# Mutations in a nanobody designed against a TIGR01244 family phosphatase

The target was a TIGR01244 family phosphatase.

Target sequence: MDVKPLDDRLSVMAQPTEEDLERLAQQGYRTVISNRPRGEEDAQPDPERLKTKAEALGMCWKEIPVKPREYSQQDIDAFARALDDAPSPVVGFCRTGMRVTHLWALSKAPHWPLSELQASAEAAGYDLGPLREDLARQQA

Starting nanobody, numbered sequentially along the chain: QLQLVESGGGLVQAGGSLRLSCTASGSVVRQGWFRQGPGKEREFVAYILVLYDATYYADSVKGRFTISRDNAKNTLYLQMNSLKSEDTAVYYCAAIVSPRSYDYVWGKGTRVTVSS

The two are predicted to dock like this:
């Protein structure tokens, strides 16, 4: 289980197992956000089982499903609201963590310099280069 | 309420080193450094997420600058090595007090001048 902080409230990871959810709860995470659409792959862990497990462990479960590189303003705003409202610390996931990191950066772009966002994403192992125009547009 | 007191700025020759300090008057969840060079916008330099002891750097300073924090003294440091003329700027300490806050509290800044 490889969990990387993006900021003081949000960490990112790849698709968790049910056992990973137990470890996240033990580590003090209060909210799990999935950016992964249900049924995306045949081998995908059952999202309903993960939801039930997370809630049984006392964590909040939220879903904001997006396809890679297809982030509407509604998705960005929903992600921003979830970060503001959810009990922290928060962990977000998709298949690899890329979509979480992208939505996070887009949601923070109005408030933080792009170089800061790039530094956090890079440290977590993700590239914001493909989103530079979109990030700049969020700052306009 | 939160106060940030920077020190350690000055004049230094290219290739030289300088260490900046910033003492916070209270608890913070993030503390870092930004800078503003002549005719430029303020830019991110480095920060620490205090809870995770996680450090982040702008590409322009990676490998040359090291950010660290003395938690007992509530003091943030920036060790700047291999300084270049483009590092000339006013360096601002900044901090976030609460996990739900997006707003930095800013210090007054300390000037660093790198001469050729």
């Amino acid at each position: 289980m490889d969990v990387k902080p993006l900021d003081d409230r949000l960490s990112v990871m790849a698709q968790p197992t049910e056992e990973d959810l137990e470890r996240l709860a033990q580590q003090g995470y209060r909210t799990v956000i999935s950016n992964r659409p249900r049924g995306e792959e045949d081998a995908q862990p059952d999202p309903e089982r993960l939801k039930t497990k997370a809630e049984a462990l006392g964590m909040c479960w939220k879903e904001i499903p997006v396809k890679p590189r297809e982030y509407s303003q509604q998705d960005i705003d929903a992600f921003a609201r979830a970060l503001d409202d959810a009990p922290s610390p928060v962990v977000g996931f998709c298949r690899t963590g890329m979509r979480v990191t992208h939505l996070w950066a887009l949601s923070k772009a109005p408030h933080w310099p792009l170089s800061e966002l790039q530094a956090s994403a890079e440290a977590a192992g993700y590239d914001l280069g493909p989103l530079r125009e979109d990030l700049a547009r969020q700052q306009a | 309420q939160l106060q940030l007191v920077e020190s350690g700025g000055g004049l230094v020759q290219a290739g030289g080193s300088l260490r900046l300090s910033c003492t916070a008057s209270g608890s913070v969840v993030r503390q870092g450094w930004f800078r503003q060079g002549p005719g430029k916008e303020r830019e991110f330099v480095a920060y620490i997420l205090v809870l995770y002891d996680a450090t982040y750097y702008a590409d322009s300073v990676k490998g040359r600058f090291t950010i660290s924090r003395d938690n007992a003294k509530n003091t943030l440091y920036l060790q700047m090595n291999s300084l270049k003329s483009e590092d000339t700027a006013v360096y601002y300490c900044a901090a976030i007090v609460s996990p739900r806050s997006y707003d930095y509290v800013w210090g007054k800044g300390t000037r660093v001048t790198v001469s050729s």

All structures and outcomes described here were computed from predicted complexes and their interfaces, and none was measured.

## R30N

The mutation R30N, in the nanobody's first complementarity-determining region (CDR1), lowered predicted affinity relative to the starting design, which served as the parent. It exchanged a long, positively charged side chain for a short, neutral amide. Neither molecule could be placed reliably on the target, so no particular contact accounted for the loss.

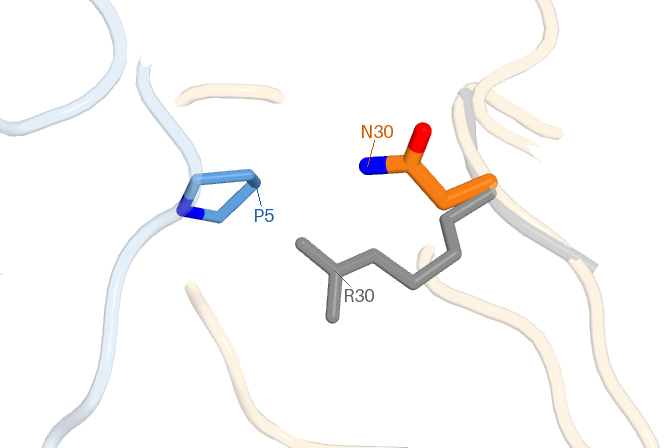
R30N near target Pro5, with the parent laid onto the variant's pose, the old side chain in gray, the new one in orange and the target in blue. Only one of the repeated predictions is pictured each time, with dashes for its possible hydrogen bonds; the description keeps to bonds found in a majority of the models.

## Y102L

Computed binding went down with Y102L, in CDR3. Leucine preserved hydrophobic character but gave up the aromatic ring and hydroxyl of tyrosine. The binding mode was uncertain before and after, and the mutation was discarded.

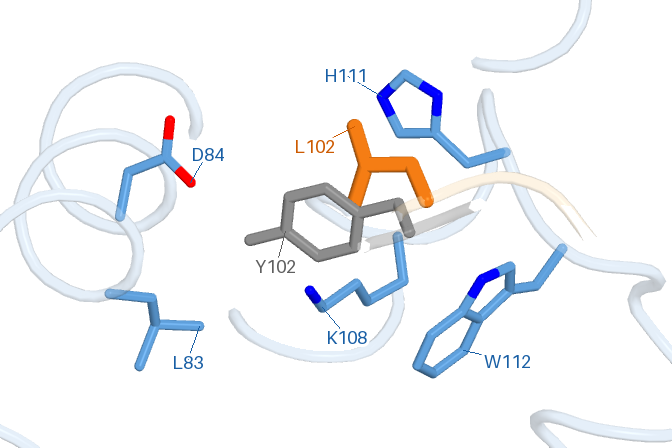
Y102L with target Leu83, Asp84, Lys108, His111 and Trp112.

## Y56W

The Y56W variant was inferior to the parent by the score. It carried a larger indole ring on the strand leading out of CDR2, but without a dependable model of either complex, the fit of that ring could not be judged.

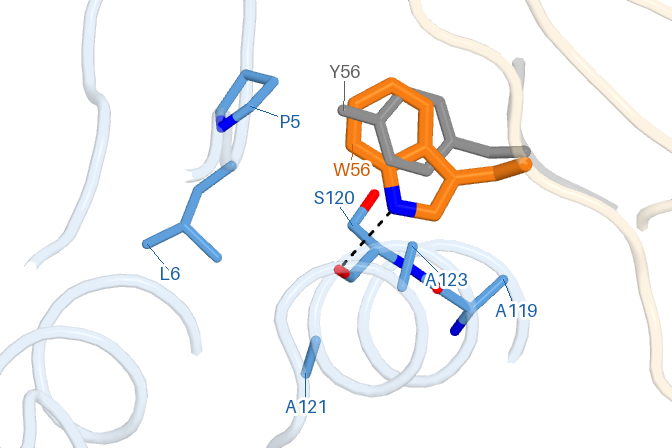
Y56W with target Pro5, Leu6, Ala119, Ser120, Ala121 and Ala123.

## Y52L

Predicted binding was weaker with Y52L, which replaced an aromatic side chain in CDR2 with a branched aliphatic one. The nanobody's position on the target remained unsettled, leaving the cause unknown, and Tyr52 was retained.

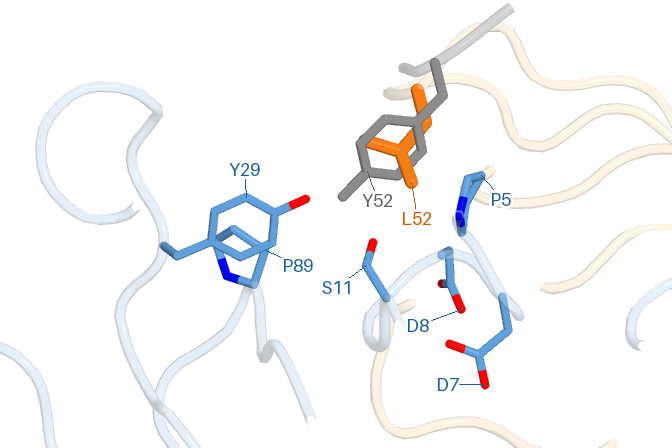
Y52L with target Pro5, Asp7, Asp8, Ser11, Tyr29 and Pro89.

## Y102T

Y102T was expected to reduce affinity. Small, polar threonine thus joined hydrophobic leucine as a poorer occupant of this CDR3 position than tyrosine. Loss of the ring was a possible common cause, although the complexes were too uncertain to show it.

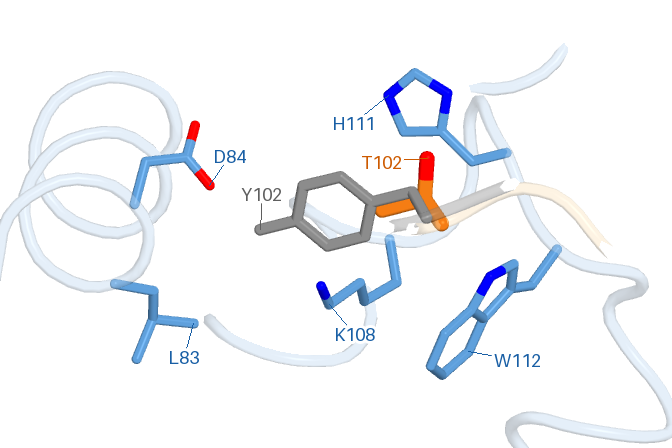
Y102T beside target Leu83, Asp84, Lys108, His111 and Trp112.

## S98F

With S98F, also in CDR3, predicted affinity fell. A bulky phenyl group took the place of a small hydroxyl, and the binding mode stayed undefined. No contact explained the result, and Ser98 was kept.

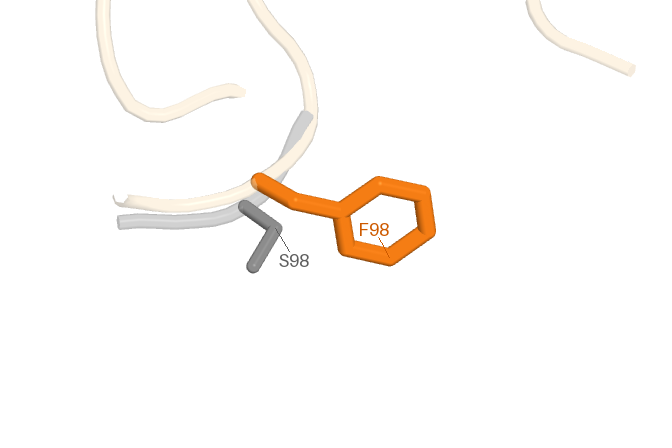
S98F, with no target residue near enough to be drawn.

## R30M

The CDR1 mutation R30M gave weaker predicted binding than the parent. Methionine offered much of arginine's length and flexibility but, like asparagine, no charge. Together the two variants suggested that the guanidinium group mattered, though neither yielded a trustworthy complex.

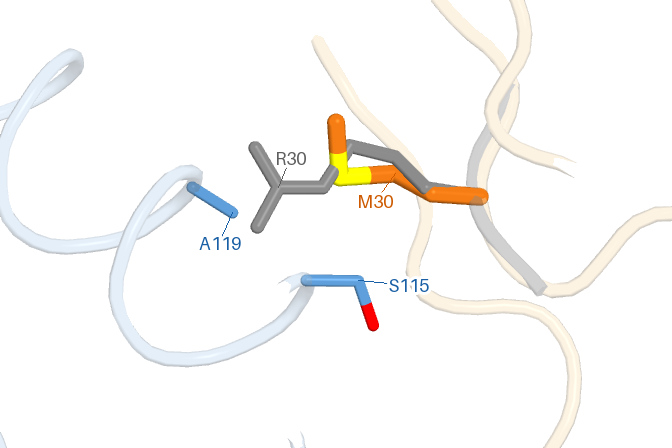
R30M near target Ser115 and Ala119, with the parent laid onto the variant's pose.

## Y102K

Y102K was inferior by the score, and the starting design remained the parent. A long cationic side chain could not stand in for tyrosine either, consistent with a preference for the phenolic ring. Again, the placement was too doubtful for contacts to be assigned.

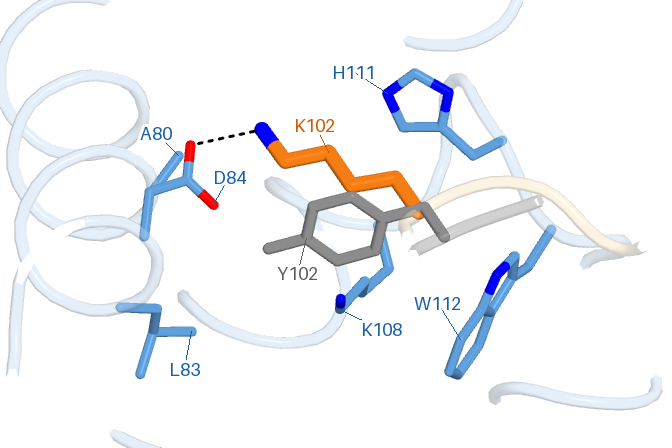
Y102K with target Ala80, Leu83, Asp84, Lys108, His111 and Trp112.

## L51R

Predicted affinity rose sharply with L51R, in CDR2. Whereas the parent had lacked a reliable placement, the variant adopted a well-defined one, with Arg51 resting against Pro89 in a target loop.

The methylene groups of arginine can pack against a proline ring while its charged tip stays solvated, which may have suited this site better than a wholly nonpolar leucine. Attraction to the nearby target Asp8 might have contributed, but no salt bridge from Arg51 was seen, and the proline contact alone hardly explained so large a gain. This variant became the parent.

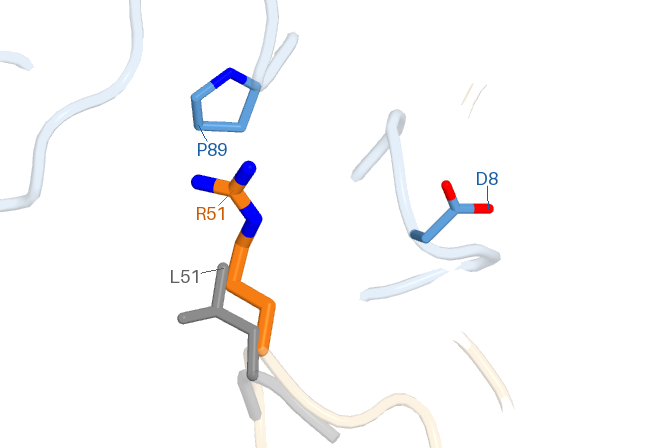
L51R with target Asp8 and Pro89.

## Y104N

The CDR3 mutation Y104N lowered computed binding. In the parent, Tyr104 both lay against and hydrogen-bonded to Glu116 on a target helix, whereas Asn104 made no lasting contact with the target. Asparagine can donate hydrogen bonds, but it was probably too short to reach this partner. Nanobody Tyr102 also lost its packing against target Trp112, suggesting that Tyr104 helped position the neighbouring part of the loop. The mutation was not kept.

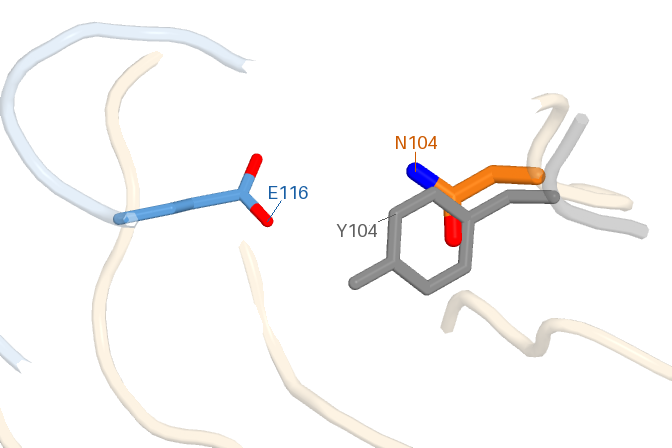
Y104N with target Glu116.

## V29T

V29T, in CDR1, was expected to enhance affinity. Val29 had presented a nonpolar surface to Asp8 in a target loop, and Thr29 formed a hydrogen bond with that residue. Threonine has nearly the shape of valine, with a hydroxyl in place of one methyl group, so the gain plausibly came from giving the aspartate a polar partner at little steric cost. The mutation was carried forward with L51R.

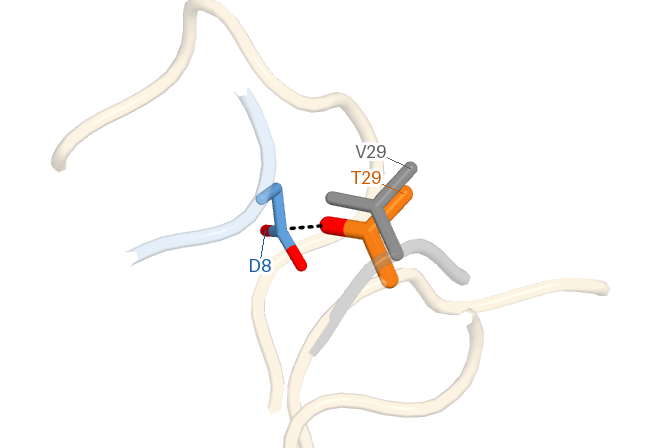
V29T with target Asp8.

## D53G

Predicted affinity was essentially unchanged by D53G, in CDR2. Neither aspartate nor glycine engaged the target in a sustained way, which fitted the indifference to losing both a side chain and a charge. The parent retained Asp53.

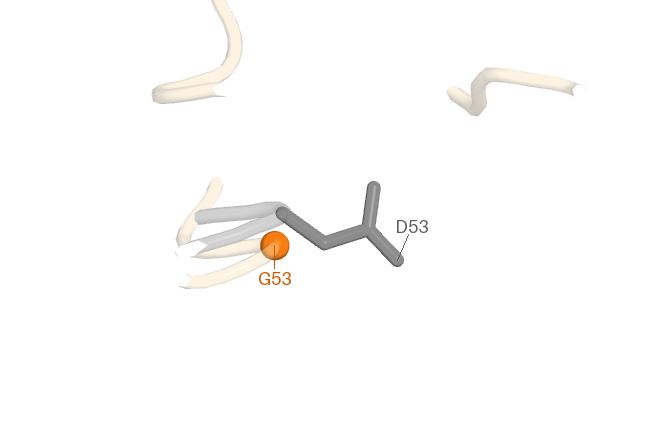
D53G, with no target residue close enough to appear.

## Y47H

Computed binding went up with Y47H, at the start of CDR2. Tyr47 had leaned on target Glu116 while hydrogen-bonding to Ser120, a helical turn away. The smaller His47 kept the packing and directed its hydrogen bond to Glu116 itself, whose carboxylate is a good acceptor for an imidazole NH.

The interface also shifted elsewhere. Nanobody Thr29 and Arg30 gained packing against target Asp8, and Arg30 formed a salt bridge with it. Meanwhile, nanobody Phe34 lost its packing against target Glu116, as did Tyr52 against Asp8. The benefit may therefore have come from the new hydrogen bond, from closer seating of CDR1, or from both. Y47H joined L51R and V29T in the parent.

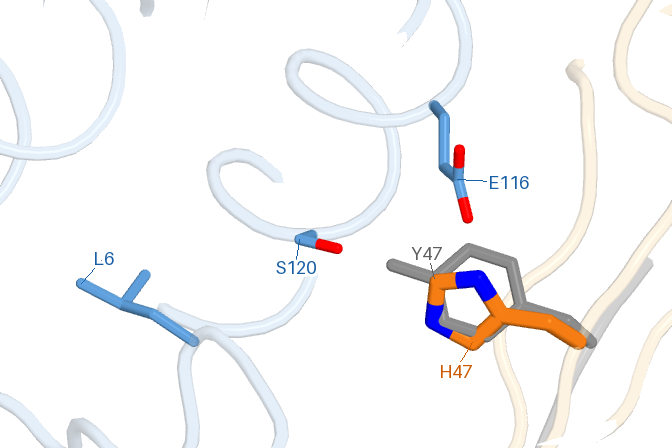
Y47H with target Leu6, Glu116 and Ser120.

## I96V

I96V, near the base of CDR3, made predicted binding much weaker. Ile96 had packed against Trp112 in a target loop, but valine, only one carbon smaller, lost that contact and merely grazed target Asp8. Nanobody Tyr102 also lost its packing against target Asp84 and Lys108 and its backbone hydrogen bond to Trp112.

New packing appeared between nanobody His47, Leu49 and Pro99 and target Trp112, Pro5 and Asp8, respectively, but it did not compensate. The reach of isoleucine toward the indole ring appeared to help seat CDR3, and Ile96 was retained.

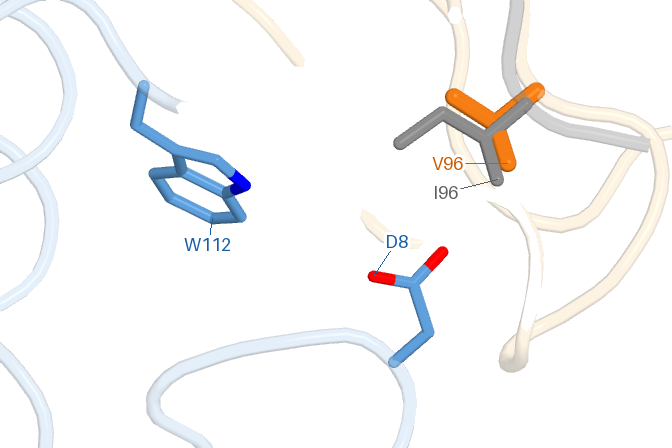
I96V with target Asp8 and Trp112.

## R30G

Predicted affinity fell steeply with R30G. In the parent, Arg30 lay against target Asp8 and Trp112 and formed salt bridges with Asp8 and Glu116, linking parts of the target far apart in sequence. With glycine, the nanobody no longer had a credible placement.

Loss of this bridging side chain was the likely cause, perhaps compounded by greater flexibility in CDR1. A need for both reach and positive charge would also fit the earlier asparagine and methionine variants, although they came from a different parent. Arg30 stayed.

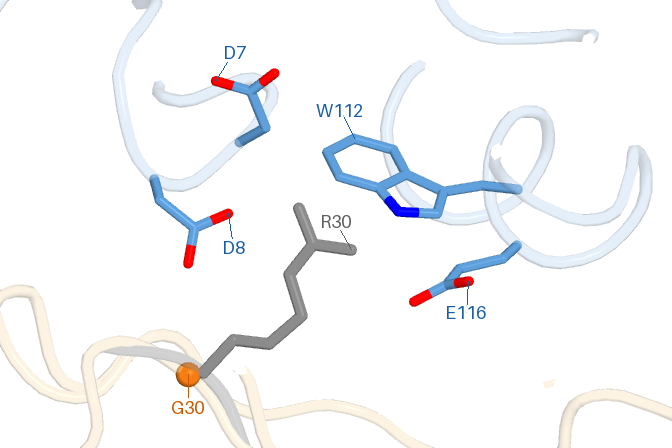
R30G with target Asp7, Asp8, Trp112 and Glu116, the variant laid onto the parent's pose.

## Y104T

The Y104T variant was markedly inferior by the score. In this parent, Tyr104 packed against target Trp112 and Glu116 and hydrogen-bonded to the latter. Threonine kept a hydroxyl but held no stable contact, presumably because it lacked the length and flat surface of the ring.

Packing was also lost between nanobody Arg30 and target Asp8, between Ile96 and Trp112, and between Tyr102 and Asp84. Nanobody His47 gained contact with Trp112 and a hydrogen bond to target Ser120, which did not offset the losses. The mutation was discarded.

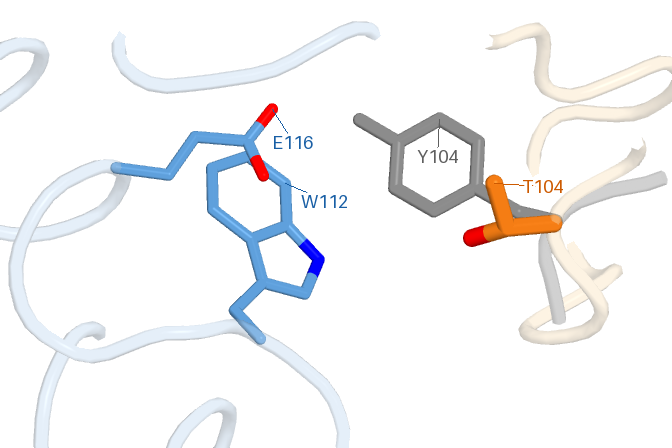
Y104T with target Trp112 and Glu116.

## Y104R

Y104R was expected to reduce affinity. Arg104 formed a salt bridge with target Glu116 but did not reproduce tyrosine's packing against that residue or Trp112. In addition, nanobody Arg30 lost its packing against target Asp8, and nanobody Tyr102 lost both its packing against target Lys108 and its backbone hydrogen bond to Trp112.

The charge pair may explain why the decline was smaller than with threonine. Taken together, the replacements at position 104 suggested that the site favored aromatic packing combined with a hydrogen bond, and Tyr104 was kept.

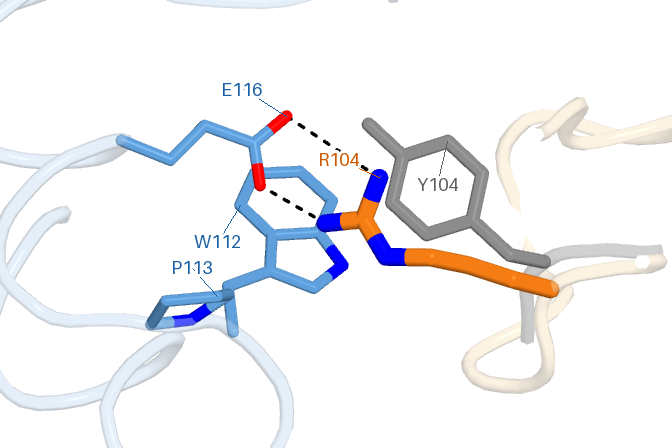
Y104R with target Trp112, Pro113 and Glu116.

## The resulting design

The best design carried V29T, Y47H and L51R. Its predicted binding was far stronger than that of the starting nanobody, and its interface was modelled with confidence.

Final sequence: QLQLVESGGGLVQAGGSLRLSCTASGSVTRQGWFRQGPGKEREFVAHILVRYDATYYADSVKGRFTISRDNAKNTLYLQMNSLKSEDTAVYYCAAIVSPRSYDYVWGKGTRVTVSS

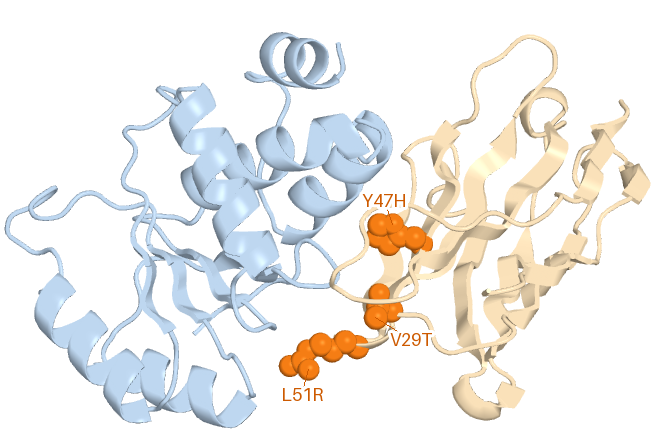
The whole final complex, with the target in pale blue, the nanobody in pale orange and the side chains changed by V29T, Y47H and L51R as orange spheres.

## What the predictions favored for this target

The predictions favored a binder that supplied polar partners to target Asp8 and Glu116 while packing around Trp112. On the nanobody, this meant a long cationic arginine at position 30 to span both acids, a small hydrogen-bonding threonine at 29 facing Asp8, and a compact histidine at 47 facing Glu116. Isoleucine at 96 provided nonpolar reach to Trp112, and tyrosine at 104 engaged both Trp112 and Glu116. Arginine was strongly preferred to leucine at 51, beside target Pro89.

Tyrosine was also favored at nanobody position 102, where in the final complex it hydrogen-bonded to target Asp84 and Lys108 and lay against them and His111. Nanobody Tyr52 rested on target Pro5, while Tyr56 hydrogen-bonded to the backbone of that proline and covered target Ala119, Ser120 and Ala123. Replacements of these three tyrosines were tested only before a binding mode emerged, so the link between their contacts and those outcomes remained tentative.

The changes to avoid, by these predictions, were removing the charge of Arg30, shortening Ile96 even by one carbon, and replacing the interface tyrosines, even where the replacement offered a new salt bridge.